The target is an HxlR family transcriptional regulator from Bacteroidota.

Target sequence, possibly a single domain: MNYVIKPSFRSGCSVSTSLDLLGDKWSLLIIRDIFLHRNTFSQFLKESPEGIATNILTDRLKKLRAFGVIDFIQKSADKKIKSFYLTQKGIDLYPVLYGFHNWSIKHVDYEKHEVVENTLKANEGKSDTEIIQSAQEEYMNYRKDEFGF

Starting nanobody, numbered sequentially along the chain: QVQLVESGGGLVQAGDSLRLSCAASGRTSNIIAMAWFRQAPGKEREFVAAILWSSGTTYYADSVRGRFTISKDNAKNTVNLRMNSLKSEDTAIYYCAAIVIALYGDVRSAFLYQYWGQGTQVTVSS

Modelled complex:
Amino acid sequence: MNYVIKPSFRSGCSVSTSLDLLGDKWSLLIIRDIFLHRNTFSQFLKESPEGIATNILTDRLKKLRAFGVIDFIQKSADKKIKSFYLTQKGIDLYPVLYGFHNWSIKHVDYEKHEVVENTLKANEGKSDTEIIQSAQEEYMNYRKDEFGF
Amino acid sequence: QVQLVESGGGLVQAGDSLRLSCAASGRTSNIIAMAWFRQAPGKEREFVAAILWSSGTTYYADSVRGRFTISKDNAKNTVNLRMNSLKSEDTAIYYCAAIVIALYGDVRSAFLYQYWGQGTQVTVSS
Repeated sequence: MNYVIKPSFRSGCSVSTSLDLLGDKWSLLIIRDIFLHRNTFSQFLKESPEGIATNILTDRLKKLRAFGVIDFIQKSADKKIKSFYLTQKGIDLYPVLYGFHNWSIKHVDYEKHEVVENTLKANEGKSDTEIIQSAQEEYMNYRKDEFGF
Repeated sequence: QVQLVESGGGLVQAGDSLRLSCAASGRTSNIIAMAWFRQAPGKEREFVAAILWSSGTTYYADSVRGRFTISKDNAKNTVNLRMNSLKSEDTAIYYCAAIVIALYGDVRSAFLYQYWGQGTQVTVSS
């Protein structure tokens, strides 16, 4: 994966730099969707529960690709459809998603789905490191099977 | 990769019982949950039942609660759906599905599932 575009960053703070790249409402959700084996524009548009608009999705996919977080291939049977995947840079964002998940279920009073609470029960006895590594390995196995790498 | 294969579908009479089975193979060690969804002709796919793999906690659609029972066999990596008191509105293709990564936690949402079987037809005649 090549560095293709470097935007102007607001400061030398690494948290601020990360937010300049990922700090909108949609970028991390697209990454979540790819971890959940969604790979096409149509899947991101129609299957994601938060309801991203077409123009925003287009822009965010371009941005994430420009930063080397995602890339795509066009499978030979369907030359018009891009199949997006996470690069290693993208896979390395799983701990960030996990961090948001943990923080919000602990501190935010919102209508939580039962499976969030029961996923915590299913992971009892596992360290955060084990949970994160397992999810990353599962995605890497999926990417190998579906994309060959 | 996980492969899911359903079996046990068929043609039955209203009021009868039927047992569906779903066998998981491949990289099954990361399965978090398994579920049944169904799709009737001309309708959207709908949730039927789910079971969390570690805890055994079960979830049911309101339309099947009290009539259907989901269960698992950890040694065989299978999930079963026992369907009692079948009705014509239960006619559908039944799909087995599995969660292996869970960042979004609604087990009733098909969006959460990464792997799907090809489905087995259940037809309930009056």

Every structure and binding outcome here is a prediction from a modeled interface, not a measurement.

The first round makes V107L/Y113A in the binder's CDR3. V107 rests against target V115, and Y113 hydrogen-bonds to target R38 through its backbone. Computed binding goes down, so the starting design remains the parent sequence. A113 keeps the backbone bond, but L107 finds no stable partner. The longer leucine may fit poorly where valine sat, although the paired mutations cannot be judged separately.

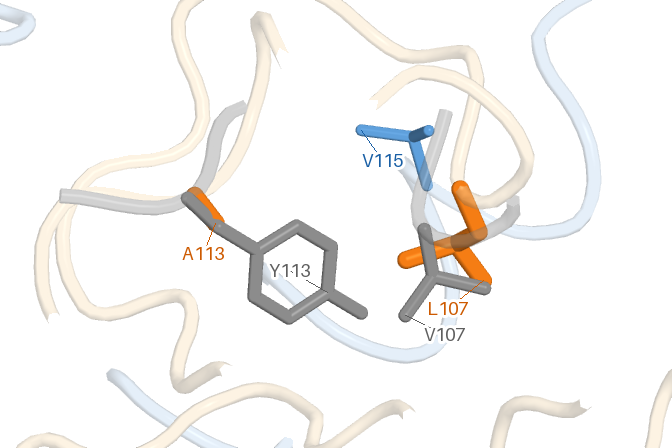
V107L/Y113A with target V115, showing old side chains in gray, new ones in orange and target residues in blue. Throughout, dashed lines are the polar contacts of just the one model drawn; the discussion ignores those that don't recur across predictions.

Next, V100A/L112G shrinks two CDR3 residues, of which V100 lies against target E138 and L112 only grazes target L36. Computed binding goes up, and this variant becomes the parent sequence. A100 still meets E138, and G112 remains marginal. Elsewhere, binder L103 reaches target L36, while binder Y104 and D106 engage target H113. Removing bulk may let the loop settle more closely, but neither mutation can take the credit alone.

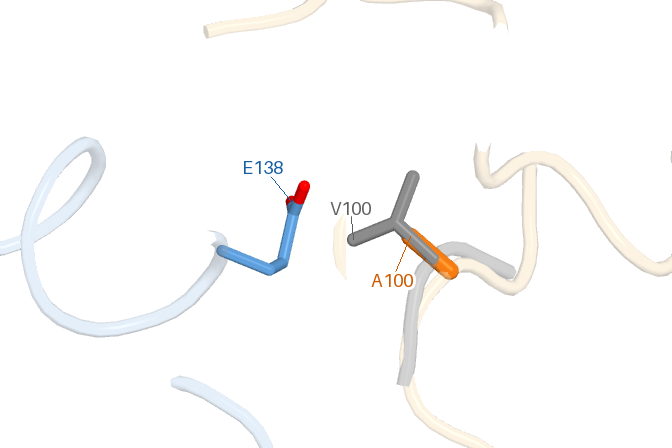
V100A beside target E138.

F111Y adds a hydroxyl to a CDR3 ring surrounded by target R32, D33, L36, R38, E47, S48 and P49. Computed binding goes down. The tyrosine keeps most of the packing and the backbone bond to R38, and it adds hydrogen bonds to R32 and D33, but it no longer packs against R38. A hydroxyl must shed water to enter such a site, and the new bonds may not repay that cost.

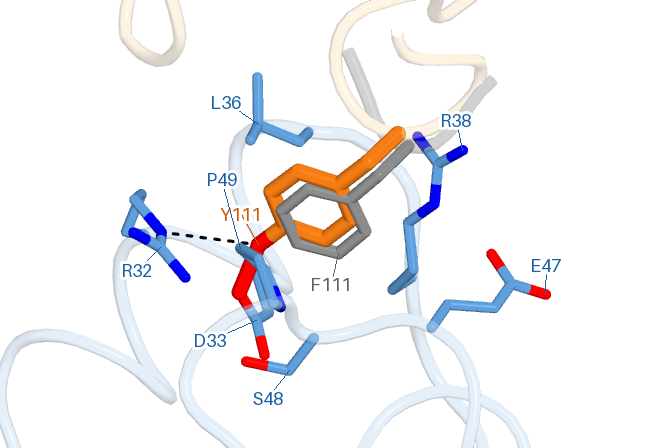
F111Y among target R32, D33, L36, R38, E47, S48 and P49.

G105D puts a side chain on a CDR3 glycine whose backbone hydrogen-bonds with that of target V115. Computed binding stays about level, and the parent sequence is kept. D105 lies against target V116, and binder I101 gains contact with target Y139, while binder Y104 and D106 let go of target H113. The loop seems to exchange one set of contacts for another of similar worth.

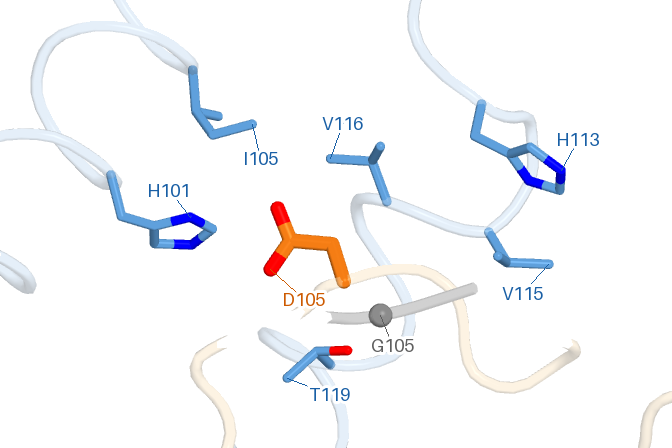
G105D near target H113, V115, V116 and T119.

In CDR1, R27S shortens an arginine that leans on target N141. There is no appreciable change in computed binding, and the mutation is not retained. Serine makes no lasting contact with the target, and some CDR3 contacts with target H113 and V115 also lapse. The arginine's contact appears to contribute little.

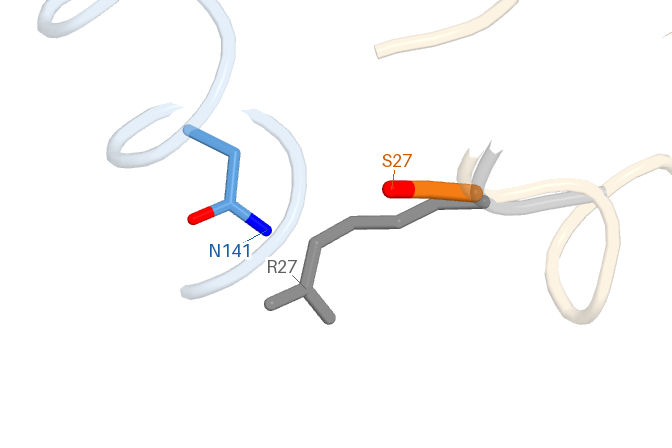
R27S beside target N141.

The following round, A102R/Y113R, brings two arginines into CDR3. A102 lightly brushes target V115 and T119, and Y113 makes its backbone bond to target R38. Computed binding goes down sharply. The variant has no reliably placed complex, so its contacts cannot be read. A long, charged side chain may be hard to accommodate in place of the small A102, but the mutation at 113 could equally be responsible.

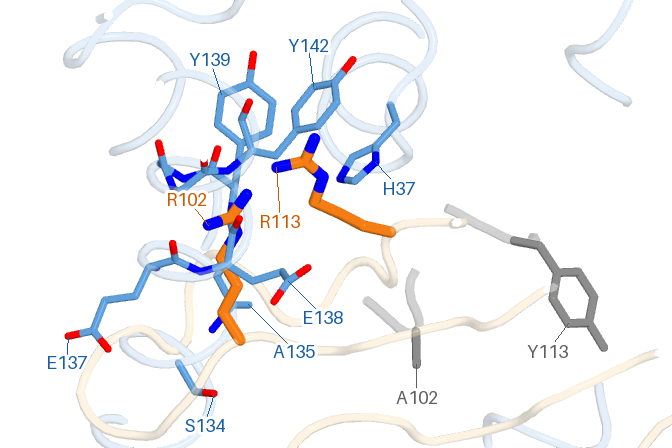
A102R/Y113R laid onto the parent sequence's pose, with target H37, A135, E138, Y139 and Y142 among the residues drawn.

L103N replaces a CDR3 leucine nestled among target R32, F35, L36, Y94 and L97. The result is a large drop in computed binding. Asparagine only skims target L36, V115 and T119, and binder A100 and Y104 lose their packing as well. Although close to leucine in size, asparagine carries a polar amide that is poorly suited to a mostly hydrophobic pocket. Leucine probably serves as an anchor that also positions the surrounding loop.

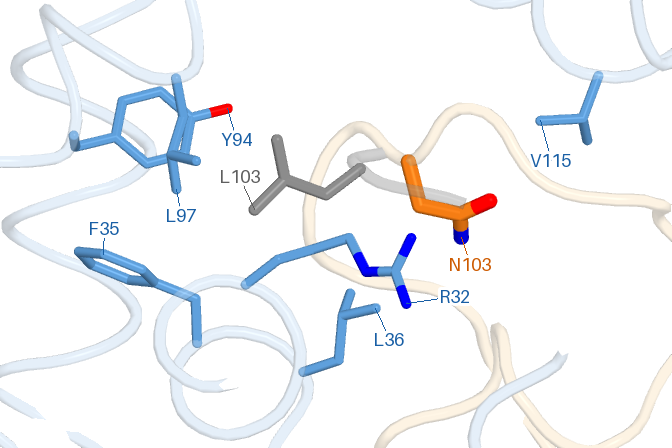
L103N with target R32, F35, L36, Y94, L97 and V115.

In CDR2, L52S substitutes a small polar residue for a leucine that lies against target N118. Computed binding goes up, and S52 joins the parent sequence. The serine hydrogen-bonds to the backbone of target K121, and the pose shifts. In CDR1, binder N30 now engages target E138 and binder I32 meets target A122, while some contacts with target residues 113 to 115 are given up. A short hydroxyl-bearing side chain plausibly suits exposed backbone better than leucine does, though the benefit may come from the repositioning as a whole.

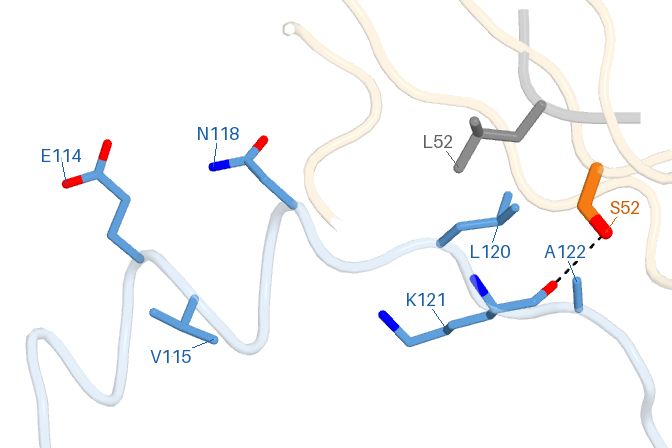
L52S near target N118, L120, K121 and A122.

R108K keeps the positive charge of a CDR3 arginine that packs against target E114 and N118 and forms a salt bridge with E114. Computed binding hardly moves, so arginine stays. Lysine loses the bridge and makes only glancing contact with target V115, while binder G105 gains a backbone bond with target V116. Either the bridge is worth little, as is common for ion pairs exposed to water, or the rearrangement compensates for it.

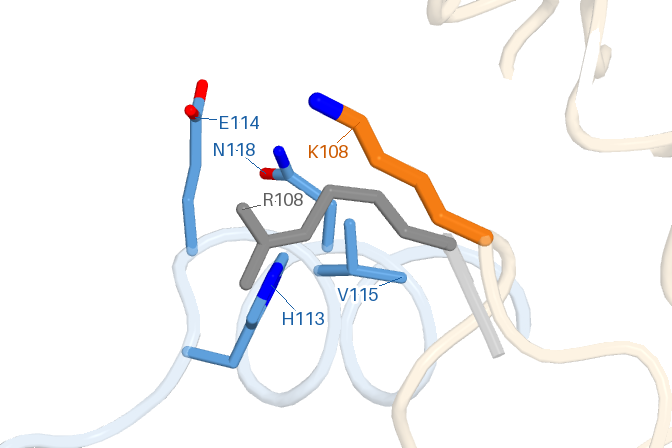
R108K with target H113, E114, V115 and N118.

Q114R alters a CDR3 glutamine that sits against target L36 and H37. Computed binding goes down steeply. Arginine keeps both neighbors and even hydrogen-bonds to H37, but contacts disappear elsewhere: binder L103 with target L36, binder I101 with target Y139, and binder N30's hydrogen bond to target E138. The larger, charged residue may push the binder out of its close fit, at a cost that the local bond cannot offset.

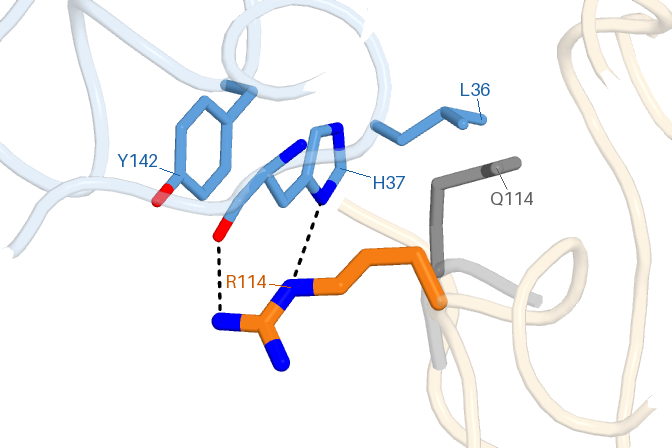
Q114R beside target L36, H37 and Y142.

R27K returns to the CDR1 arginine, which in the current parent sequence touches target N141 and forms a salt bridge with target D145. Computed binding is essentially unchanged, and the parent sequence stands. Lysine retains the N141 contact without the bridge. Together with the earlier serine, this suggests that the position is permissive.

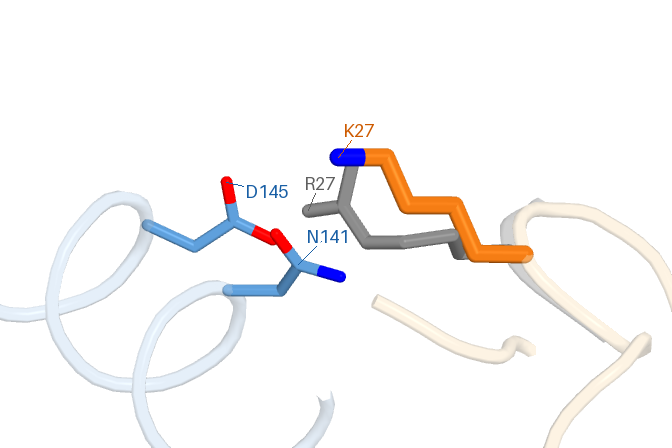
R27K with target N141 and D145.

Y113A is now made by itself, on a CDR3 tyrosine that at this stage has only faint contact with target R38. Computed binding goes down. Alanine makes a backbone bond to R38, yet binder I101 slips from target Y139 and binder L103 from target L36. The tyrosine's own target contacts do not explain the loss, so it may instead support the shape of CDR3. This mutation could also account for the decline in the first round.

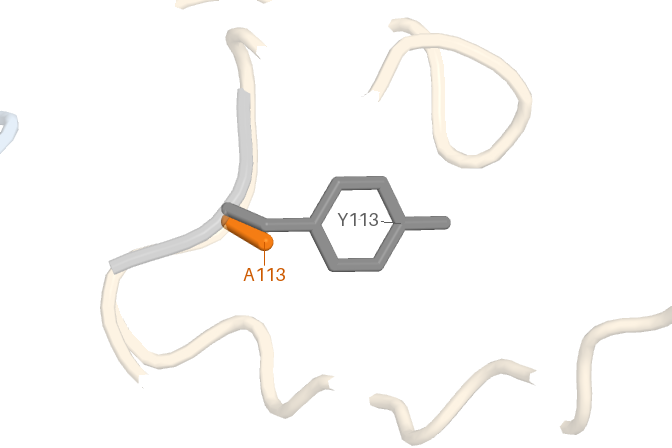
Y113A, with no target residue near enough to be drawn.

S55D/R108Q changes both CDR2 and CDR3. S55 hydrogen-bonds to the backbone of target K121, and R108 makes its salt bridge with target E114. Computed binding holds roughly steady, and neither mutation is carried forward. D55 merely brushes target E124, while Q108 packs against target N118 and hydrogen-bonds to it. The two effects could cancel, but as with R108K, the salt bridge appears to be replaceable.

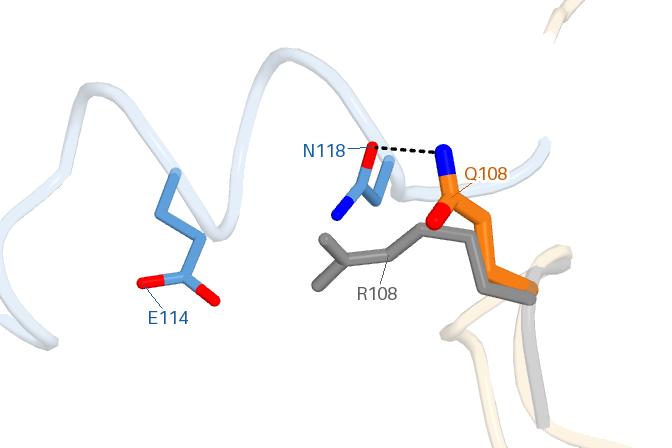
R108Q with target E114 and N118.

Y104F/D106N removes a hydroxyl and a negative charge from CDR3, where Y104 rests on target P49 and D106 scarcely reaches target N118. This round leaves computed binding about where it was, and the parent sequence with it. F104 keeps the proline contact and N106 lies against target H113, while binder I101 loses target A135. Aromatic rings pack well against proline, so the ring at 104 probably matters more than its hydroxyl.

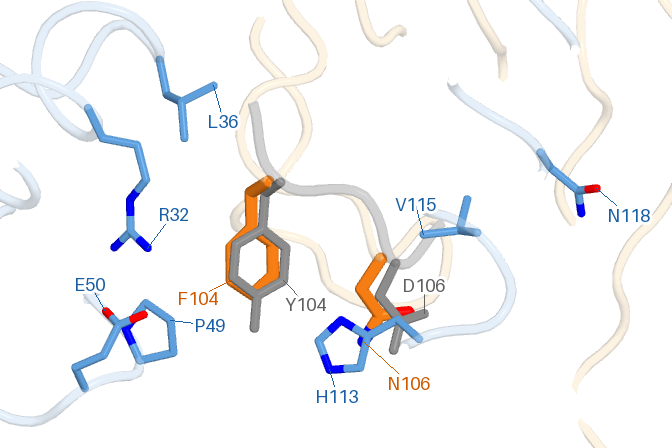
Y104F/D106N near target P49, H113, V115 and N118.

I32K places a charge on a CDR1 residue that contacts target A122. Computed binding shows no real change, and isoleucine is kept. Lysine preserves the A122 contact and hydrogen-bonds to target N123, but it also approaches the like charge of target K126, and binder N30 loses its hold on target E138. The gains and penalties seem to balance.

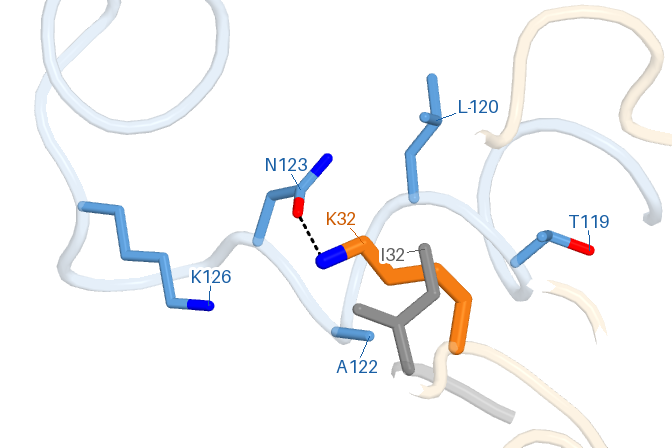
I32K with target A122, N123 and K126.

Y59I exchanges a CDR2 tyrosine that lies on target L120 and hydrogen-bonds to the backbone of target K121. Computed binding goes up, and the parent sequence takes on I59. Isoleucine gives up the hydrogen bond and packs against target E114, T119 and L120. Binder G105 gains a backbone bond with target V116, while binder V107 and R108 lose contacts with target N118. A compact, branched side chain likely fits the nonpolar parts of this patch better than a long aromatic one.

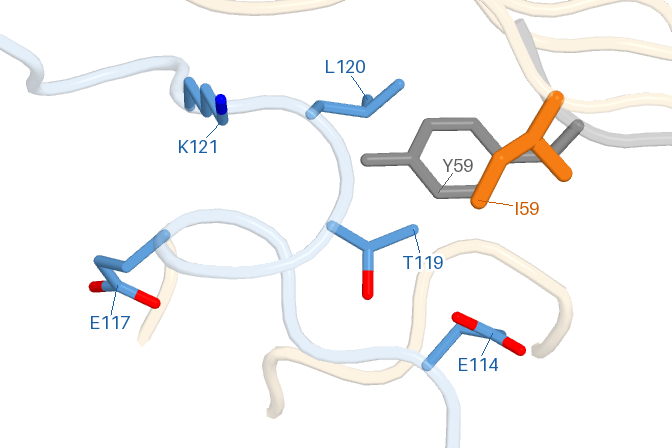
Y59I with target E114, T119, L120 and K121.

D106K reverses the charge of a CDR3 aspartate that makes only slight contact with target E114. Computed binding goes down, and the mutation is dropped. Despite the acidic surroundings, lysine forms no salt bridge and just grazes target E111. The backbone bond between binder G105 and target V116 is lost, as is the bridge between binder R27 and target D145. Since asparagine was tolerated here alongside Y104F, the loop may prefer a short polar residue without needing a negative charge.

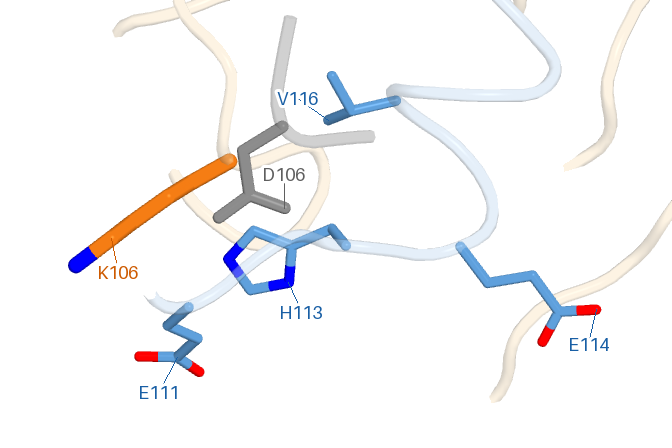
D106K near target E111, H113, E114 and V116.

The best design overall carries L52S/Y59I/V100A/L112G. Its computed binding is far above that of the starting nanobody, and its interface is modeled with confidence.

Final sequence: QVQLVESGGGLVQAGDSLRLSCAASGRTSNIIAMAWFRQAPGKEREFVAAISWSSGTTIYADSVRGRFTISKDNAKNTVNLRMNSLKSEDTAIYYCAAIAIALYGDVRSAFGYQYWGQGTQVTVSS

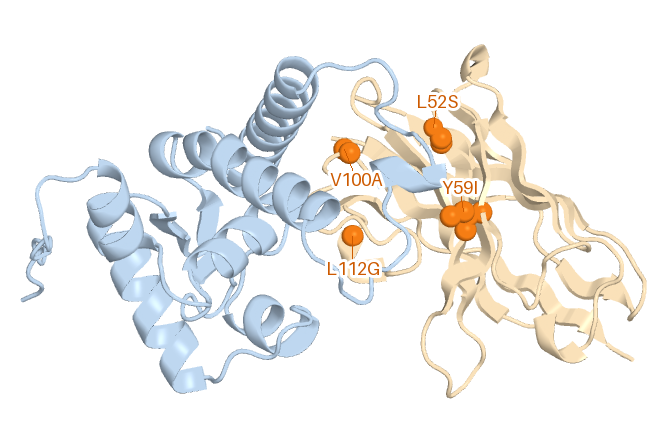
The final complex, with the target in pale blue, the binder in pale orange and the side chains that differ from the start as orange spheres.

Against this target, the predictions favor a CDR3 with nonpolar anchors. Binder position 103 wants a hydrophobic residue such as leucine in the pocket of target R32, F35, Y94 and L97. Position 111 prefers phenylalanine to tyrosine among target R32, D33, L36, R38 and residues 47 to 49. Binder I101, which was never varied, packs between target L36, Y94, A135, E138 and Y139. Around these anchors, the favored binder residues are glutamine at 114 against target L36 and H37, tyrosine at 113, an aromatic ring at 104, and the small pair A100 and G112, tested only together.

In CDR2, the predictions favor serine at 52, which in the final model hydrogen-bonds to the backbone of target L120, and isoleucine at 59, packed beside that same leucine. Binder positions 27, 32, 105 and 108 tolerate the substitutions tried, and the salt bridges from 27 and 108 appear dispensable. The changes to avoid are a polar residue at 103, a hydroxyl on the ring at 111, alanine at 113, and new positive charges at 106, at 114, or at 102 and 113 together. An added hydrogen bond is no guarantee of better predicted binding, especially when it comes at the expense of the surrounding packing.